# Side-chain substitutions in a nanobody against NADPH-flavin oxidoreductase

The target is NADPH-flavin oxidoreductase from Gammaproteobacteria.

Target sequence: MNPILEAQSSHRSIRQYTDKPIDESQLHRLIQCAQGAASSSFIQAYSLVQVTNKTNRQTIAALAGGQKWIESAAEFLIICADLSRVEYACIEQGFGALEGNTEHFITSTVDAALFAQNLMLGAESEGLGAVFIGGIRNDTNQIAELLNLPDQVYPVFGLCLGWPDAEPDLKPRLPVNVILHKDRYDNTRCETDVKAYDAQMEDYYQSRSGSQKNSNWSEQTAAAVQTKKREHMLSFLQERGFLKR

Starting nanobody, numbered sequentially along the chain: EVQLLESGGGEVQPGGSLRLSCAASGFTDSQAASSWYRQAPGKQREWVSTIGTDGDTRYAESVKGRFTISRDNAKNTLYLQMSSLRAEDTAVYYCAKVPATDDDDDEFAGHEIYWGQGTLVTVKP

Predicted starting complex, target first:
């Protein structure tokens, strides 16, 4: 298996880091390589905010639920979906301001996610550990104000980078046959496939190193979806020029 | 239903002290990361202090050395002891709690944050 496929299949979120810094030149090179990600119509609708201020990291960690790895990571980045440069281009070409079309929310969010995943893979290929931080969306107004985010920009998630100081177990993924459908979506195996994966995840949670528990994928997924709704997000996005149409 | 109820606000002279309390009901996670925020009129809500799941405490630079966060797990209550109060400490103070996580399952799913209703602290000019 080639090095890229090995890196992709061996990913584990790293939340414990050494004190070793990441060289600015290494970070810039990783970002430059990550920009090789595909983007919708070559728009490249993303931006990064590198958060180096210790007080700001403490504030963001508290908002994200006390996630201390935000403070201890060598680098902490806020990954933004960014239509502000696109709006500038539209105005300069005589088309006027953006109108908040849902299509552009989708394309800018996807651009940012593809870029961020490419950045994480590149960092891991150089021996860094990483984790994405969805908890920065717990209070997006405060994040936007803290980082001076303008209209047409919203924070998608955070990314911690650092030199690993842990080796967590590899977490099993859904089998390919569960997520891959030939020609037509086929829902006939759903119950059987979910039950099989739940059994596999029960074994993982009971046998993993570190914090063991009696749980499965269905229990964890249902809890996450039903309790982590972030109902402020629609109005926040609309106020920033997204999801208006 | 989760409710967070703040109390202990009021008027105080410069240099004075107050103790804020935040009682939780319908919320049994005694290890939840718990925080105080404040919002002065016309300003954004700002973080003041956090006590983490492991009991470690953090403070905004503007309150460090003057405020102390603590909790009483038996009473399911969060406290903020404020001393050496200044006019710039005048604000509505909010408590917030985020349920603890014990694994990496929250990578892209955040935490639900619960907010109290706020309690007004006024430091006389």
């Amino acid at each position: 298996m080639n090095p890229i496929l090995e890196a992709q299949s061996s990913h584990r979120s790293i939340r414990q880091y050494t004190d070793k810094p990441i060289d600015e030149s290494q970070l810039h090179r990783l970002i430059q390589c990550a920009q090789g990600a595909a983007s919708s119509s070559f728009i490249q609708a993303y931006s990064l905010v590198q958060v180096t201020n210790k007080t700001n990291r403490q504030t963001i960690a508290a908002l994200a639920g006390g996630q201390k790895w935000i403070e201890s990571a060598a680098e902490f980045l806020i990954i933004c979906a960014d239509l502000s440069r696109v709006e500038y281009a539209c105005i300069e070409q005589g088309f006027g301001a953006l109108e908040g079309n849902t299509e552009h929310f989708i394309t800018s969010t996807v651009d940012a996610a593809l870029f961020a995943q490419n950045l994480m893979l590149g960092a891991e290929s150089e021996g860094l550990g990483a984790v994405f931080i969805g908890g920065i969306r717990n209070d997006t107004n405060q994040i936007a104000e803290l980082l001076n985010l303008p209209d047409q920009v919203y924070p998608v998630f955070g990314l911690c980078l650092g030199w690993p100081d842990a080796e967590p177990d590899l977490k099993p993924r859904l089998p390919v046959n569960v997520i891959l459908h030939k020609d037509r979506y086929d829902n006939t195996r759903c119950e059987t496939d979910v039950k099989a994966y739940d059994a596999q995840m029960e074994d993982y949670y009971q046998s993993r190193s570190g914090s063991q528990k009696n749980s499965n994928w269905s229990e964890q997924t249902a809890a996450a979806v039903q309790t982590k709704k972030r109902e402020h997000m629609l109005s926040f996005l609309q106020e920033r020029g997204f999801l208006k149409r | 239903e989760v409710q967070l109820l703040e109390s202990g606000g009021g008027e105080v002279q410069p240099g004075g002290s107050l103790r804020l309390s935040c009682a939780a009901s319908g919320f049994t996670d005694s290890q939840a990361a718990s925080s105080w925020y404040r919002q002065a009129p016309g300003k954004q809500r700002e973080w003041v202090s956090t006590i983490g799941t492991d009991g470690d405490t953090r403070y905004a630079e503007s309150v460090k050395g003057r405020f102390t966060i603590s909790r009483d797990n038996a009473k399911n209550t969060l406290y903020l002891q404020m001393s050496s109060l200044r006019a710039e400490d005048t604000a509505v103070y909010y408590c917030a709690k985020v349920p603890a996580t014990d694994d990496d399952d929250d990578e892209f799913a955040g935490h639900e944050i619960y907010w109290g209703q706020g309690t007004l602290v006024t430091v006389k000019p």

All structures and binding effects described here are predicted by computation, not measured.

## The CDR3 loop

The first variant carries Glu112Phe. In the starting nanobody, Glu112 of CDR3 rests against target Thr227.

Predicted affinity is higher, and this variant becomes the parent, the design on which further substitutions are made. Phe112 keeps the Thr227 contact and also lies against target Lys228 and Arg230, whose long side chains plausibly offer the ring a nonpolar surface. Binder Asp103 also gains a salt bridge to target Arg15, and binder Asp104 a hydrogen bond to target Tyr204, so part of the benefit may be indirect.

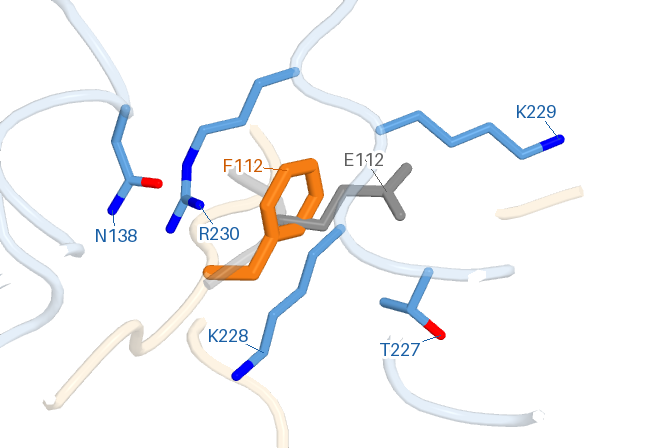
Glu112Phe beside target Thr227, Lys228 and Arg230, with the old side chain gray, the new one orange and target residues blue. In every panel, a dashed line is a polar contact in that particular model; the text counts only contacts that most of the models share.

Next comes Asp106Leu + Gly110Gln. Asp106 forms a salt bridge with target Lys228, while the Gly110 backbone hydrogen-bonds to target Lys228 and Arg230.

The pair is predicted to impair binding severely, and no reliable bound arrangement emerges. Lost charge pairing or crowding at position 110 could be responsible.

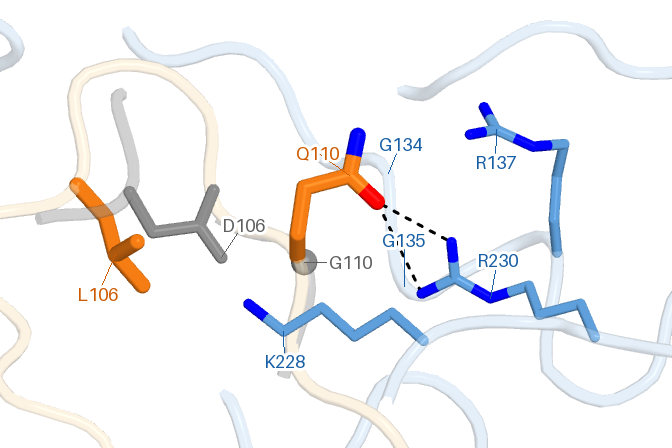
Asp106Leu + Gly110Gln, with target Gly134, Gly135, Lys228 and Arg230.

Val98Ser + Asp103Glu + Ala109Arg + Phe112Leu spans much of the loop. Val98 touches target Gly65, Asp103 pairs with target Arg15, and Phe112 covers the target patch around Lys228. The Ala109 backbone hydrogen-bonds to target Gln67, Phe132, Gly134 and Gly135.

This variant is predicted to bind far more weakly and cannot be placed with confidence. Arginine may be too large for the close approach at 109, although the other substitutions could contribute.

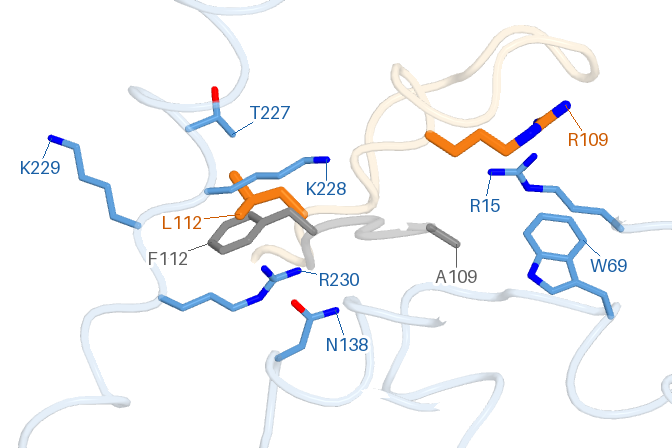
Ala109Arg and Phe112Leu, overlaid on the parent's pose, with target Arg15, Trp69, Lys228 and Arg230.

Glu107Ala + Phe112His replaces the same phenylalanine along with a glutamate that hydrogen-bonds to target His11 and Ser13.

Predicted affinity is much lower, with no dependable model of the complex. Alanine cannot supply glutamate's side-chain hydrogen bonds, a likely cost that cannot be separated from the effect of histidine.

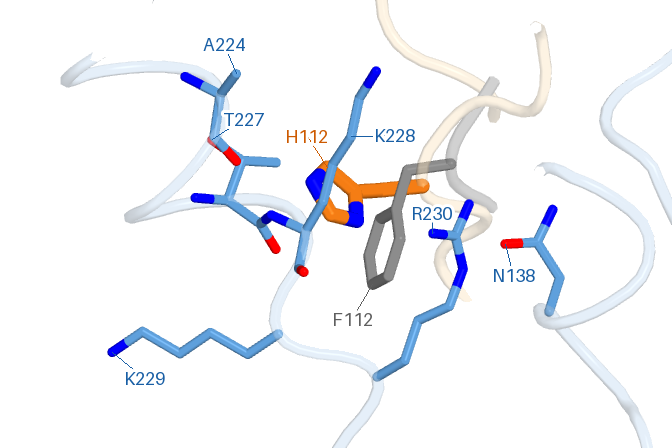
Phe112His, overlaid on the parent's pose, near target Thr227, Lys228 and Arg230.

Asp105Leu changes a residue that forms salt bridges with target Lys171 and Lys213, hydrogen-bonds to Tyr205 and touches Gln220.

This substitution alone is predicted to impair binding greatly, leaving the nanobody's placement uncertain. Leucine resembles aspartate in shape but has neither charge nor side-chain hydrogen-bond acceptors, which suggests that this site depends on the carboxylate.

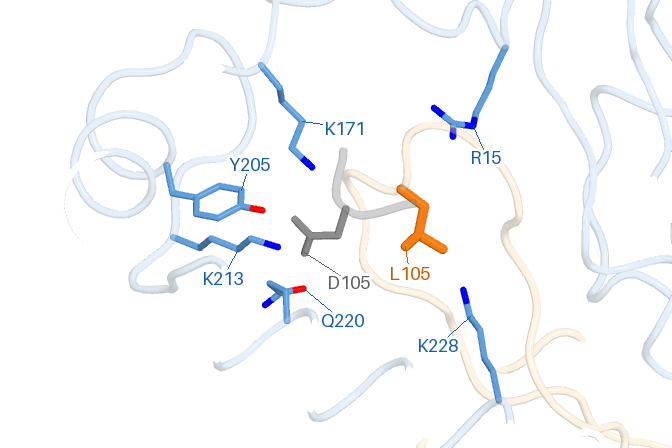
Asp105Leu among target Lys171, Tyr205, Lys213 and Gln220.

## CDR2 together with CDR3

Gly52Met + Ile113Leu alters both loops. Gly52 in CDR2 makes no persistent contact, while Ile113 lies against target Leu63, Gly65 and Asn138.

The variant is predicted to bind much more tightly and becomes the parent. Met52 reaches target Gly66 and Lys68, and binder Trp47, Thr50 and Arg58 add packing around target Ala62 and Leu63. Leu113 retains only the Asn138 contact. Methionine filling unused space is an attractive explanation, but neither substitution is tested alone.

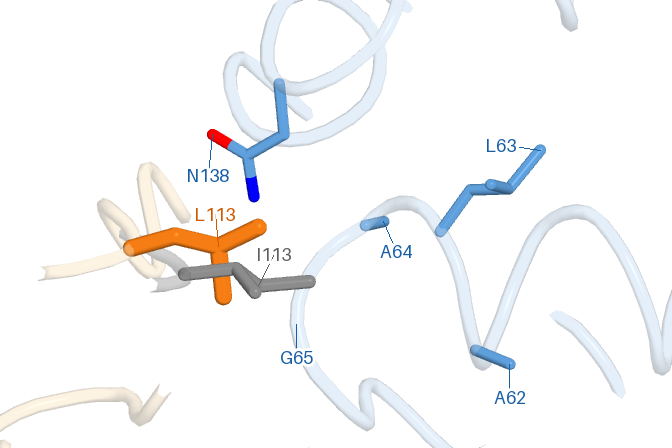
Ile113Leu with target Leu63, Gly65 and Asn138.

In Asp56Tyr + Arg58Trp + Asp103Gly + Gly110Ile, the three charged residues being replaced pair with target Lys68, Glu71 and Arg15, respectively. The Gly110 backbone bonds to target Gly135 and Arg230.

Predicted affinity is far lower, and the nanobody shifts. Tyr56 and Trp58 lean on target Lys68, Trp58 hydrogen-bonds to target Glu71, and Ile110 meets target Lys228, but Gly103 only grazes target Arg15. The new contacts apparently cannot repay the lost salt bridges and backbone bonds.

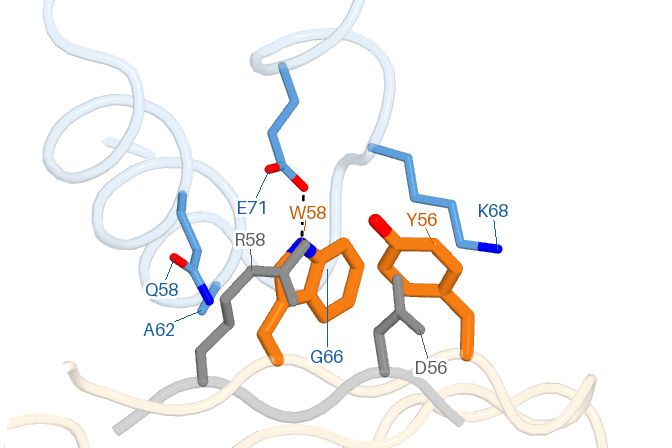
Asp56Tyr and Arg58Trp near target Gln58, Lys68 and Glu71.

## CDR3 around target Phe132 to Gly135

Phe108Asp replaces a ring that nestles against target Phe132 and Phe157, on a residue whose backbone bonds to target Gly134.

The substitution is predicted to impair binding. Asp108 hydrogen-bonds to the Gly134 backbone, but the nanobody moves and its Asp103 loses target Arg15. A small charged group is probably a poor partner for two aromatic rings.

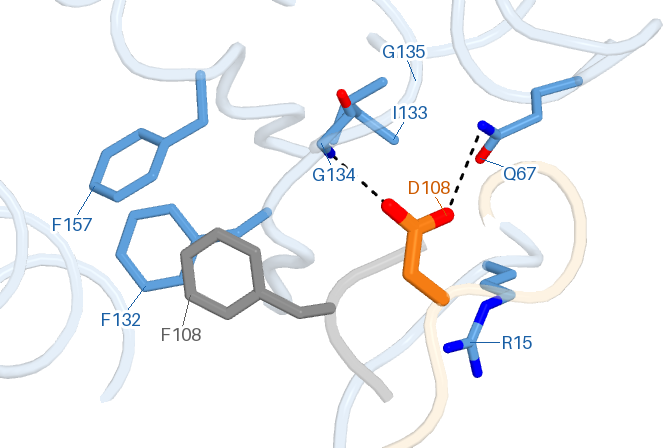
Phe108Asp beside target Phe132, Gly134 and Phe157.

The next variant is Asp54Val + Asp105Trp + Ala109Trp + Phe112Tyr. Asp54 pairs with target Lys68, and Asp105 with target Lys171 and Lys213. Ala109 fits against target Ile133, and Phe112 against target Lys228 and Arg230.

It is predicted to bind far more weakly. Trp105 finds no lasting partner, Val54 and Trp109 hardly reach the target, and Tyr112 relocates to target Ala62 and Gly65. Losing Asp105 may be explanation enough, given Asp105Leu, and bulk at 109 may add to the damage.

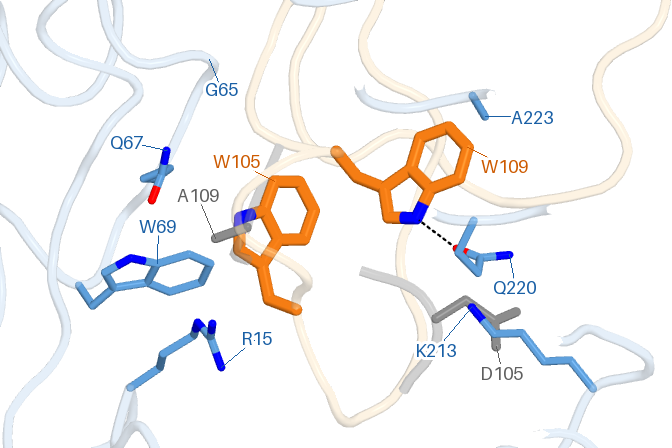
Asp105Trp and Ala109Trp, with the parent overlaid on the new pose, near target Arg15, Gln67, Trp69 and Lys213.

Gly110Tyr changes only the glycine whose backbone bonds to target Gly135 and Arg230.

Predicted affinity is much lower. Tyr110 makes only glancing contacts, both backbone bonds disappear, and binder Asp102 and Asp103 lose salt bridges to target Arg208 and Arg15. A large ring here seems to unseat other parts of the loop.

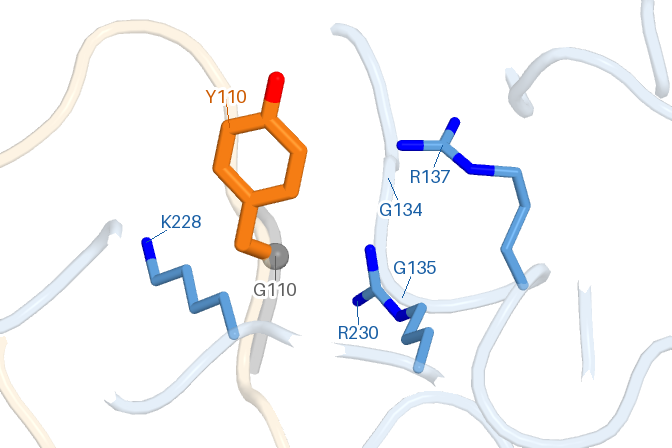
Gly110Tyr with target Gly134, Gly135, Arg137 and Arg230.

## The flanks of the CDR3 site and the CDR2 edge

Glu107Asp + His111Asn shortens two polar side chains. Glu107 hydrogen-bonds to target His11 and pairs with Arg173, while binder His111 sits against target Gly65, Gln67 and Trp69.

Together they are predicted to impair binding. In the shifted complex, Asp107 merely brushes target Lys171 and Gln220, and Asn111 lies against target Lys228. Because position 107 keeps its charge, reach may matter there, although losing the histidine ring could equally explain the result.

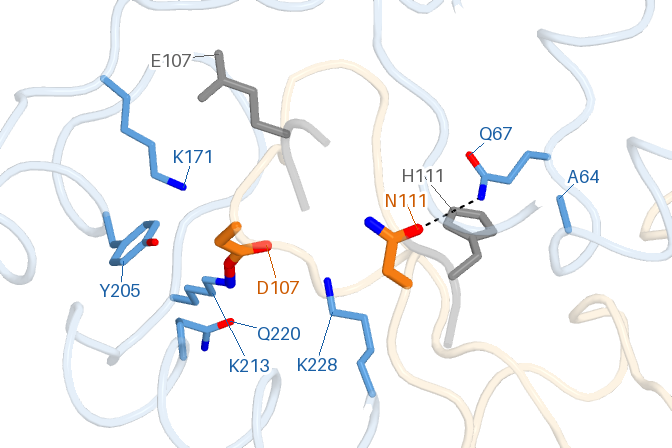
Glu107Asp + His111Asn with target Gln67, Lys171, Gln220 and Lys228.

Phe112Pro removes the ring resting on target Lys228 and Arg230.

Predicted affinity is about unchanged, and the parent is retained. Pro112 has only faint contact with target Asn138 and Thr227, but the nanobody repositions, bringing framework Gln44 onto target His232 and framework Trp47 onto target Asp139. These contacts may compensate, so phenylalanine does not appear indispensable.

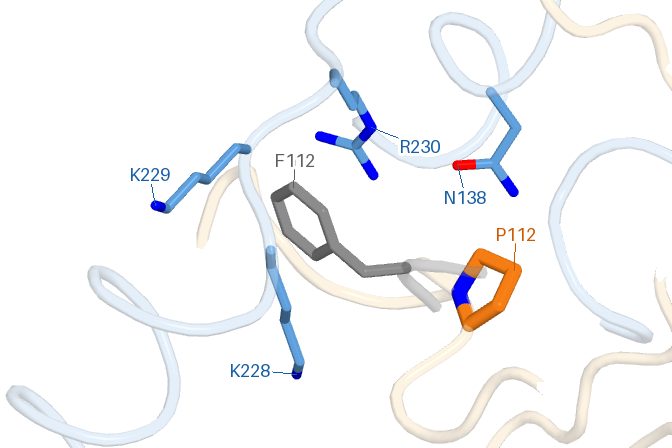
Phe112Pro near target Asn138, Lys228 and Arg230.

Ala109Gln + Phe112Thr replaces that ring again, together with the alanine that touches target Ile133 and bonds through its backbone to Gln67, Gly134 and Gly135.

The variant is predicted to bind more weakly. Gln109 keeps the Gly135 bond and gains bonds to target Arg230, but loses those to Gln67 and Gly134. Thr112 scarcely meets target Asn138. The result fits a preference for small residues at 109 without isolating it.

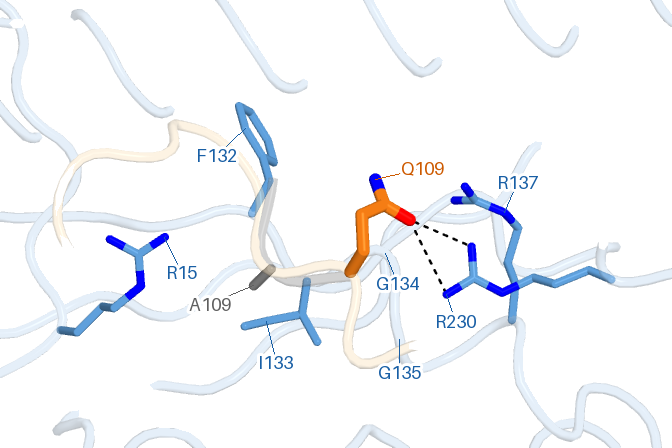
Ala109Gln with target Ile133, Gly134, Gly135 and Arg230.

Arg58Tyr + Ala109Gly + Gly110Asp + Leu113Phe involves both loops. Binder Arg58 pairs with target Glu71 but sits near the like charge of target Lys68. Ala109 and Gly110 make backbone bonds around target Gly135, and Leu113 touches target Asn138.

The combination is predicted to improve binding and is carried forward. Tyr58 hydrogen-bonds to both Lys68 and Glu71, presumably relieving repulsion. Gly109 preserves its backbone bonds, Asp110 forms a salt bridge with target Arg230, and Phe113 covers target Gly65 and Asn138. Position 110 can therefore accept a short acidic side chain, at least beside Gly109, though no single substitution can take the credit.

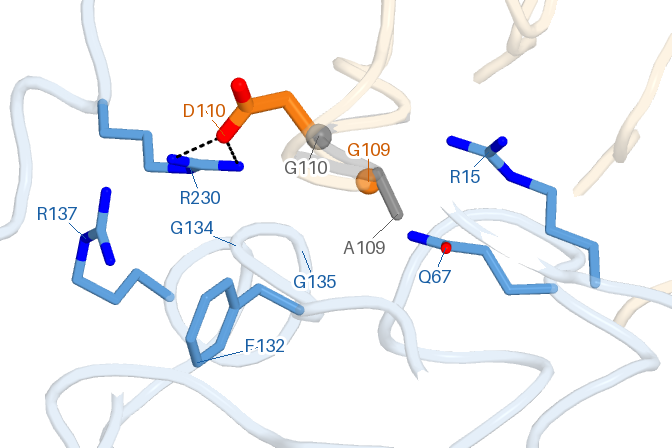
Ala109Gly and Gly110Asp with target Gln67, Gly134, Gly135 and Arg230.

## The whole interface

This last variant ranks best, with far higher predicted affinity than the starting nanobody. Relative to that start, it carries Gly52Met + Arg58Tyr + Ala109Gly + Gly110Asp + Glu112Phe + Ile113Phe.

Final sequence: EVQLLESGGGEVQPGGSLRLSCAASGFTDSQAASSWYRQAPGKQREWVSTIMTDGDTYYAESVKGRFTISRDNAKNTLYLQMSSLRAEDTAVYYCAKVPATDDDDDEFGDHFFYWGQGTLVTVKP

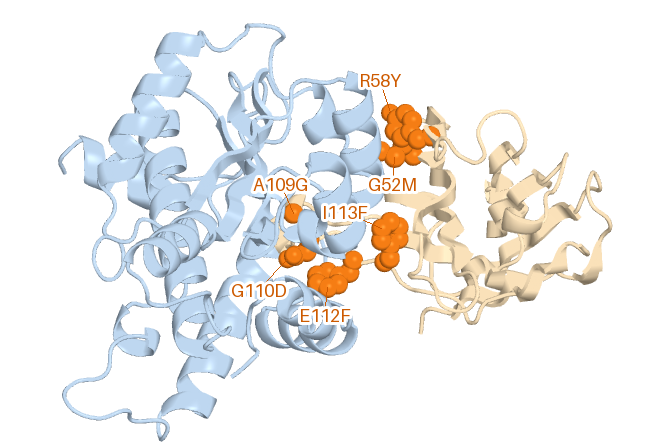
The final complex, with the target pale blue, the nanobody pale orange and side chains that differ from the start as orange spheres.

The predictions favor an acidic CDR3 stretch, from binder position 102 to 107, facing target Arg15, Lys171, Arg173, Arg208 and Lys213. Within it, Asp105 has the clearest individual support. They also favor an aromatic ring at binder position 108 against target Phe132 and Phe157, followed by alanine or glycine at 109 and glycine or aspartate at 110, which let the backbones approach closely.

Binder His111, Phe112 and Phe113 supply the surrounding packing, although proline is tolerated at 112. In CDR2, the favored arrangement surrounds target Lys68 with methionine at 52, acids at 54 and 56, and tyrosine at 58, on evidence from combined substitutions only. The predictions argue against exchanging the loop's carboxylates for hydrophobic groups, placing an acid at 108, or adding bulk at 109 and 110.